User: The target is the pyridoxamine 5'-phosphate oxidase N-terminal domain-containing protein from Methylomonas.

Target sequence: MQAAAPEADCLRLIAASDGAAIASCAADGDAEASYAPVLQHGGIFYVYLSGLAKHTGNLLHRGQGSLLFLGDAGGNPFARPRASVSCTVAEIAADDPHYVELLDRLEARFGNVVGLLRTLPDFRLLALTPIRYQYVAGFGKAYSFAANPNEAAPSD

Starting minibinder: GGREIKEYMIRLLKRLKEYTSNPEVKRELQNAIDDVEAKPAEVFTKSSVSKLEEKLFAIFAKE

Co-folded model of the target and the binder:
Amino acid sequence: MQAAAPEADCLRLIAASDGAAIASCAADGDAEASYAPVLQHGGIFYVYLSGLAKHTGNLLHRGQGSLLFLGDAGGNPFARPRASVSCTVAEIAADDPHYVELLDRLEARFGNVVGLLRTLPDFRLLALTPIRYQYVAGFGKAYSFAANPNEAAPSD
Amino acid sequence: GGREIKEYMIRLLKRLKEYTSNPEVKRELQNAIDDVEAKPAEVFTKSSVSKLEEKLFAIFAKE
Repeated sequence: MQAAAPEADCLRLIAASDGAAIASCAADGDAEASYAPVLQHGGIFYVYLSGLAKHTGNLLHRGQGSLLFLGDAGGNPFARPRASVSCTVAEIAADDPHYVELLDRLEARFGNVVGLLRTLPDFRLLALTPIRYQYVAGFGKAYSFAANPNEAAPSD
Repeated sequence: GGREIKEYMIRLLKRLKEYTSNPEVKRELQNAIDDVEAKPAEVFTKSSVSKLEEKLFAIFAKE
């Protein structure tokens, strides 16, 4: 029996997740940990965040952020599998040809709340493009690999 | 400042309460409104808005 590649395991953990912790930094270096639902589409992560929220300003100002995906704790919380992904950040403007489709996908995935929020002027759609993955497997082994910009989620 | 953030949070919560038809979600949104109204403005920061977003998704997961 051949063991699955750790890269494929990492991508499966990420694909199974509906949200992530967000690590972001203000212009002055002040760190923030936050959480958001994350749409995964075409190898890119999308979040829909209030323009007044601290993490939104941090992500847009820095053009960078990191996402942390936690796997199930199982029986041992110290062996919890986890993936972090460093990303570049760009805003998808309301006049972008993909804007409505991406919000439709967010609404389909996360429900009625997105439908309500998208009628308000306050929310901004951000695209987080992976640069590098760091994966800790359930037995504490750590792996690091660069993102492939065109890679789809693993099939298994 | 904190006053503008407090006002924004209440406005957002009230708009969401107006549009949902689920009575449990309305109750949770009213509880959140009451919690924000009870606190002095100076405790609210832009991080409060980040946390509010997370709470909204948790509340609406009940729909």

All structures and outcomes here are computed predictions, so real binding may differ.

The first step is K46R, in binder helix 3. K46 rests against target K54, and their backbones share a hydrogen bond. What happens?

Model: Predicted affinity is about the same, so K46 stays. Arginine keeps both contacts and adds others with target G51, L52 and A53, to no evident benefit.

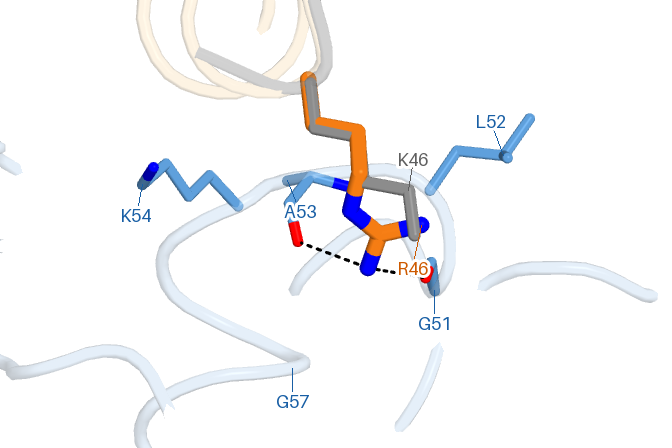
Binder K46R beside target G51 to K54, with the old side chain gray, the new one orange and target residues blue. These views use one predicted model apiece and draw its polar contacts as dashes; a bond that most other predictions lack is treated as absent in the text.

User: What about L12F in helix 1? L12 only grazes target L117, L120 and F123.

Model: Predicted affinity falls sharply. Phenylalanine presses against all three, but binder F57 loses target F110 and V114, suggesting that the added bulk unseats it.

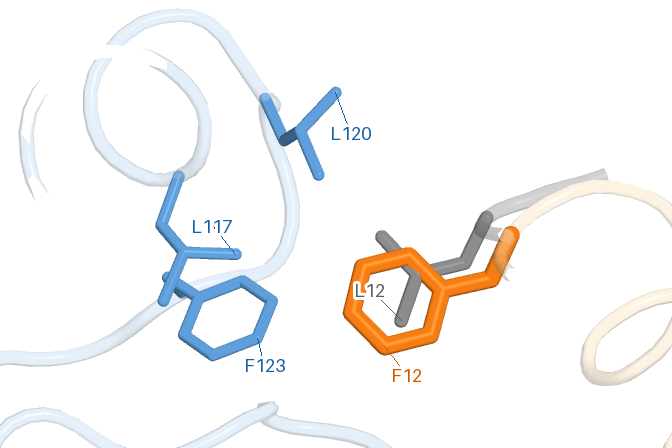
Binder L12F with target L117, L120 and F123.

User: Next come L16I, K46Y, E53W and F60L together. Binder L16, K46 and F60 touch target L116, K54 and V113, respectively, while E53 contacts target L49, S50 and H55.

Model: This variant is predicted to bind far more weakly. It has no reliable modelled placement, and no single substitution can be blamed.

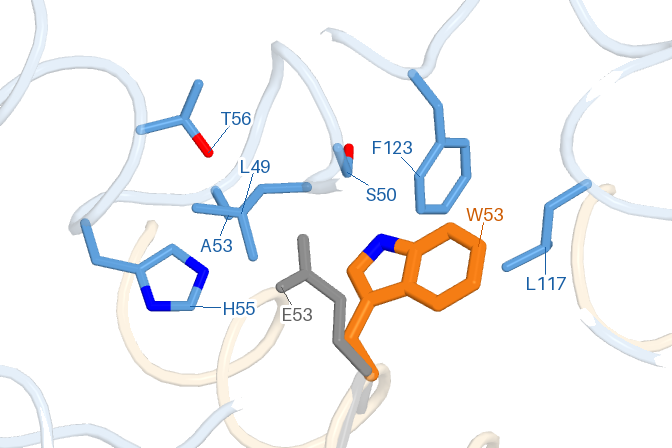
Binder E53W laid onto the incumbent's pose, near target L49, S50 and H55.

User: And S47N? In helix 3, S47 hydrogen-bonds to target E32.

Model: That is a predicted loss. Asparagine lies against target K54 and gives up the E32 bond, which probably suits serine's shorter reach.

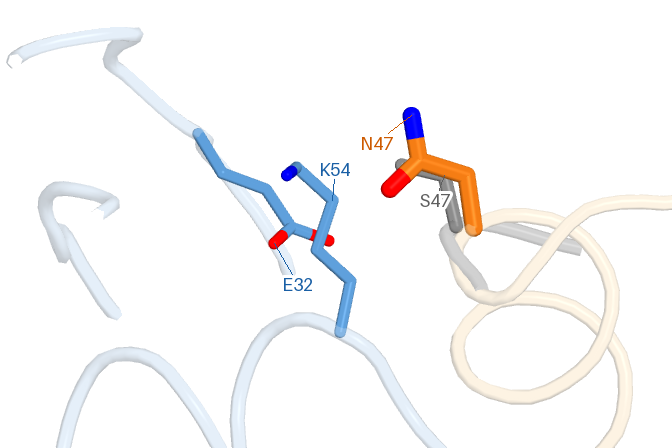
Binder S47N with target E32 and K54.

User: V49, also in helix 3, sits against target L52 and A53. How does V49Y fare?

Model: It is predicted to bind much worse, and its placement is uncertain. The space that holds valine may be too tight for a ring.

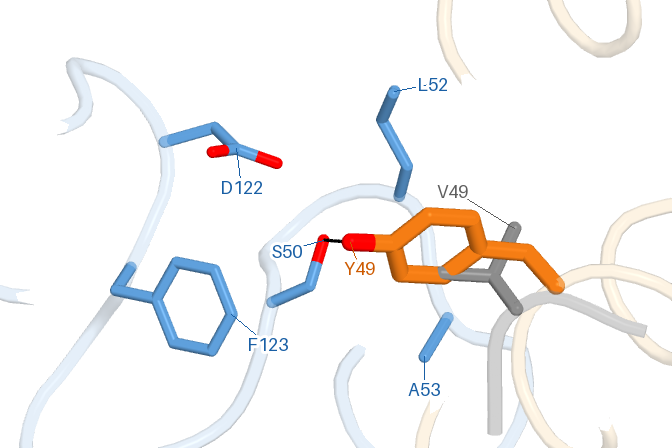
Binder V49Y near target S50, L52 and A53.

User: What does E53K do? Binder E53 touches target L49 and S50 and hydrogen-bonds to the target's H55 and S50 backbone.

Model: Predicted affinity falls steeply, leaving no dependable structure. Glutamate accepts hydrogen bonds, whereas lysine donates them and reverses the charge, so it probably cannot satisfy the same partners.

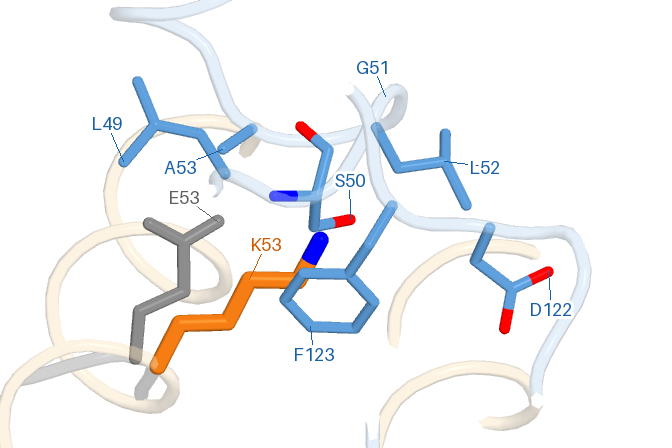
Binder E53K laid onto the incumbent's pose, near target L49, S50 and D122.

User: How about V49W, replacing the valine against target L52 and A53?

Model: The predicted loss is large. New contacts cannot be assigned with confidence, but the result fits the idea of limited room.

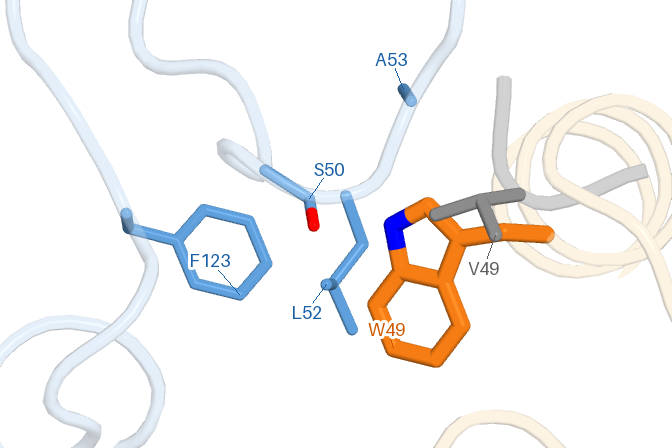
Binder V49W with target S50, L52, A53 and F123.

User: The binder's own S50 touches target H55 and hydrogen-bonds to target E32 and the K54 and H55 backbone. What of S50Y?

Model: It is predicted to bind far more weakly, without settling into a clear position. Tyrosine's hydroxyl likely sits too far out to replace serine's.

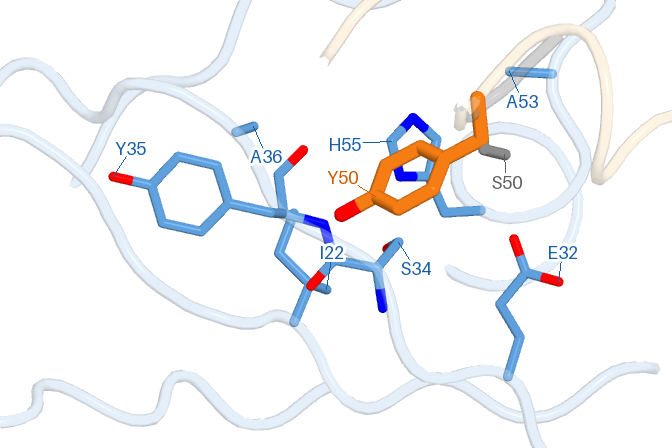
Binder S50Y laid onto the incumbent's pose, near target E32, S34 and H55.

User: F57, in helix 3, nestles among target P37, F110, V113, V114 and L117. What follows from F57W?

Model: Predicted affinity rises, and this variant becomes the incumbent. Tryptophan keeps all those partners except F110, and its broader ring may fill the hydrophobic pocket better.

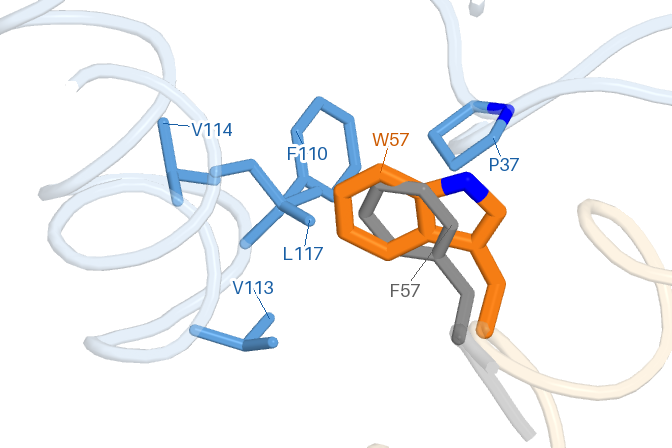
Binder F57W among target P37, F110, V113, V114 and L117.

User: Then W57L, replacing the ring that meets target P37, V113, V114 and L117?

Model: A large predicted loss follows, so W57 stays. Leucine touches only target Y35 and P37, and seems too small to span the pocket to the target helix.

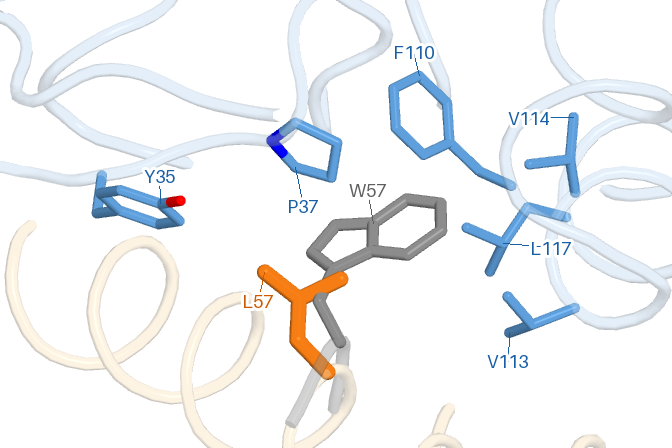
Binder W57L with target Y35, P37, V113, V114 and L117.

User: What about S50M, at the binder serine bonded to target E32, K54 and H55?

Model: Predicted affinity hardly moves, and the incumbent stands. Those hydrogen bonds go, as does binder S47's bond to E32. Methionine's packing against target S34 and H55 may compensate, along with new contacts from binder K46 to target L52 and binder W57 to target F110.

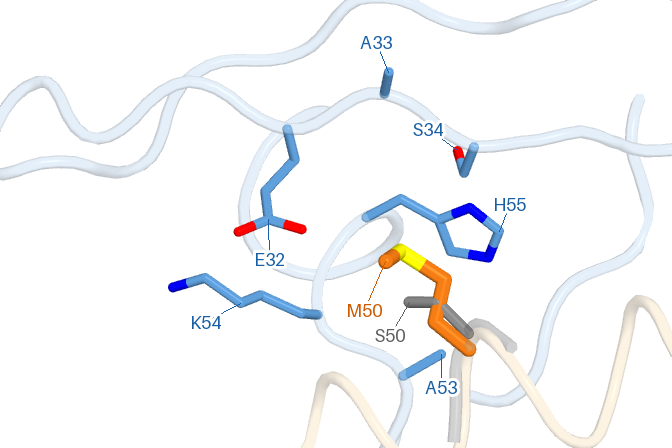
Binder S50M near target E32, S34 and H55.

User: And V49M, putting a flexible chain where valine meets target L52 and A53?

Model: It is predicted to bind worse. Methionine keeps both contacts and adds target S50, but binder Y8 loses its hydrogen bond to that serine, and binder L12 loses target F123. The longer chain may nudge helix 1 away.

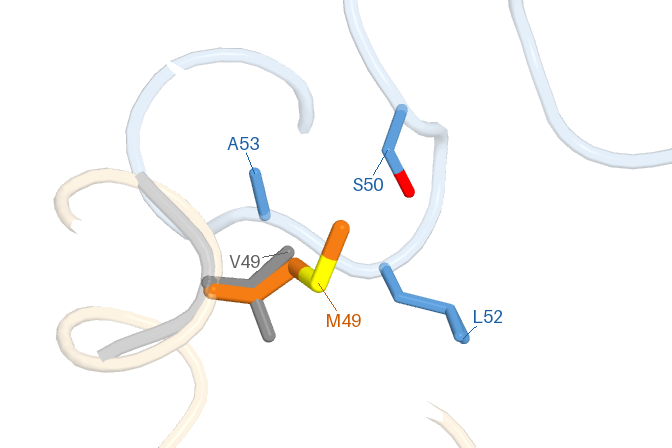
Binder V49M with target S50, L52 and A53.

User: The next step is S50N, again at the binder serine bonded to target E32, K54 and H55.

Model: This one is predicted to bind more tightly, so N50 joins W57 in the incumbent. Asparagine preserves the hydrogen bonds while also reaching target S34, a plausible source of the gain. Elsewhere, binder W57 picks up target F110, and binder E53 packs less against target S50.

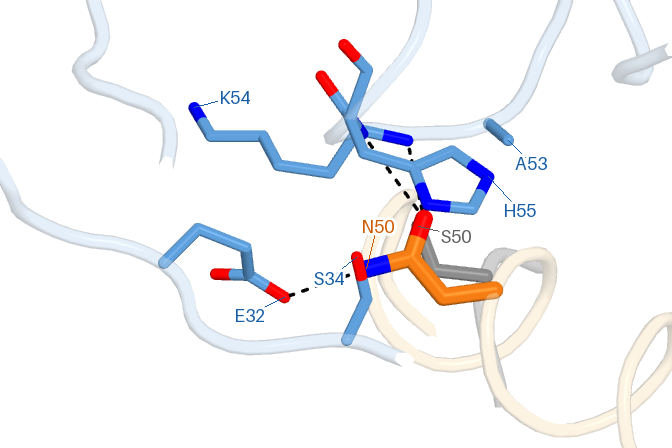
Binder S50N with target E32, S34, K54 and H55.

User: What if K46Y, S47D, N50Y and E53D come together? Between them, the old residues hydrogen-bond to target E32, S50, K54 and H55.

Model: Predicted affinity falls a long way, with no trustworthy arrangement of the complex. Disrupting several polar contacts at once is a likely cause, though the individual effects cannot be separated.

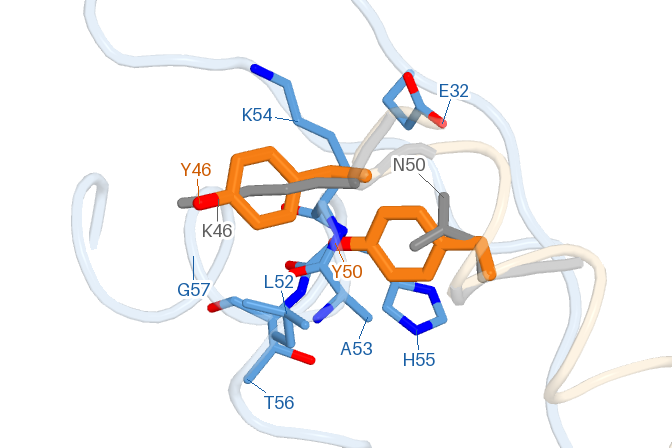
Binder N50Y and K46Y laid onto the incumbent's pose, near target E32, K54 and H55.

User: R15, in helix 1, just brushes target L116 and L120. Does R15T matter?

Model: Predicted binding is essentially unchanged, so R15 remains. Threonine skims target L120. Binder L16 and F60 gain contacts with target L117 and L116, while binder Y19 and E54 lose bonds to target N112 and Y35, perhaps an even trade.

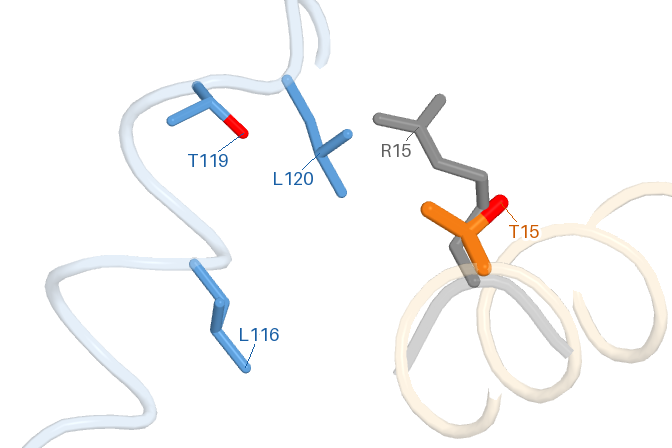
Binder R15T with target L116, T119 and L120.

User: Now Y19G, E54I, L56I and W57F together. Y19 touches target N112 and L116, E54 touches target Y35, and they hydrogen-bond to the N112 and Y35 backbones, respectively. L56 has no steady partner, and W57 occupies the hydrophobic pocket.

Model: The set gives a predicted gain, and all four enter the incumbent. I54 lies against target Y35 and P37, F57 keeps the pocket contacts, and G19 and I56 only graze target L116 and V113, respectively. Binder L16, E53 and F60 add packing against target L117, S50 and L116. A better nonpolar fit may be responsible, but no substitution can be credited alone.

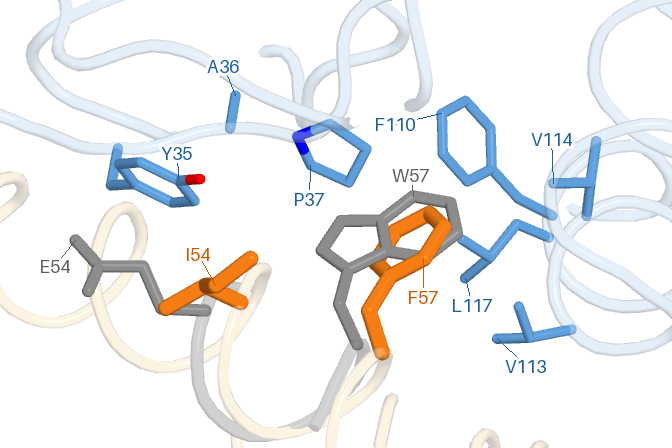
Binder W57F and E54I with target Y35, P37, F110, V113, V114 and L117.

User: What about N50Y by itself? N50 touches target S34 and hydrogen-bonds to target E32, K54 and H55.

Model: It is predicted to bind much worse. Tyrosine contacts target S34, Y35 and H55 and bonds to the Y35 backbone, but asparagine's bonds vanish. So do those from binder S47 to target E32 and binder Y8 to target D122, suggesting that the rigid ring shifts the interface.

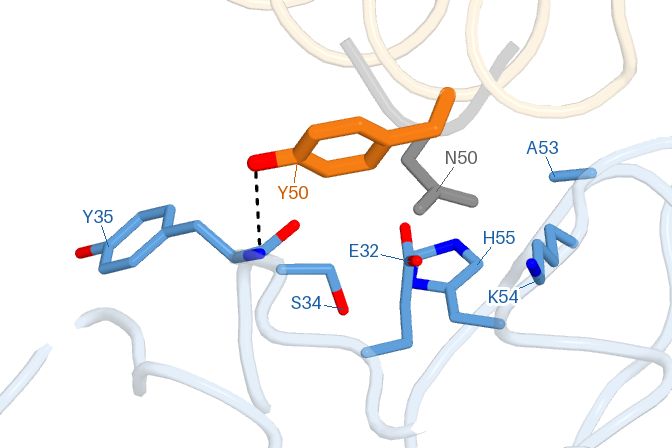
Binder N50Y with target E32, S34, Y35 and H55.

User: And R15E, G19L, N50K and I54R together? R15 touches target L120, G19 grazes target L116, N50 bonds to target E32, K54 and H55, and I54 meets target Y35 and P37.

Model: The result is a heavy predicted loss, with no reliable contacts to read. Long, charged chains may fit poorly at binder positions 50 and 54, but this step isolates neither.

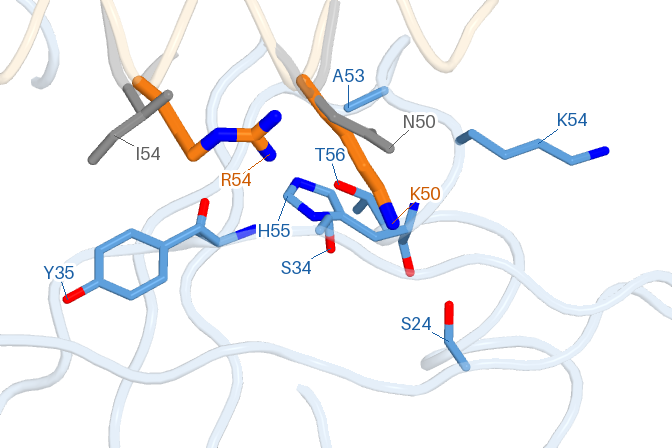
Binder N50K and I54R laid onto the incumbent's pose, near target S34, Y35 and H55.

User: Which design is best overall?

Model: The incumbent carrying Y19G, S50N, E54I and L56I, which is predicted to bind far more tightly than the start, with a confidently modelled interface.

Its sequence: GGREIKEYMIRLLKRLKEGTSNPEVKRELQNAIDDVEAKPAEVFTKSSVNKLEIKIFAIFAKE

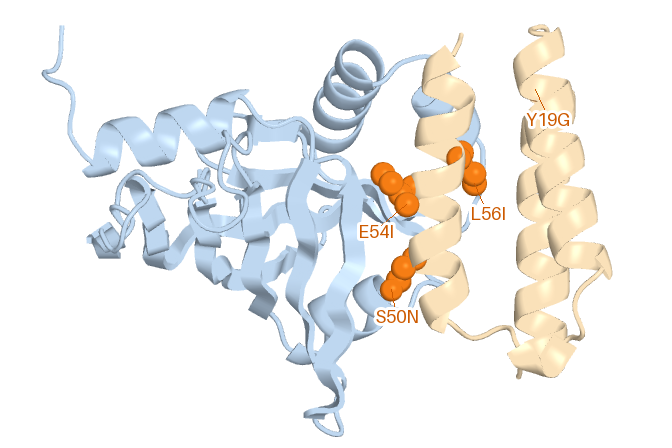
The final complex, with the target pale blue, the binder pale orange and side chains that differ from the start as orange spheres.

User: What does this target want from a binder?

Model: The predictions favor a helix 3 that combines polar and hydrophobic contacts. Its polar part has S47 and N50 bonding to target E32, N50 also holding the target's K54 and H55 backbone, and E53 bonding to target S50 and H55. Methionine is tolerated at binder position 50, as is arginine at 46.

Its hydrophobic part has a compact V49 and an aromatic ring at 57, facing target P37, V113, V114 and L117. Tryptophan is favored there as a single substitution, although the best design has phenylalanine, flanked by I54 and F60. Binder Y8, L12, R15 and L16 add support from helix 1.

In the binder, the predictions argue against larger residues at 49, phenylalanine at 12, asparagine at 47, tyrosine at 50, lysine at 53 and leucine at 57.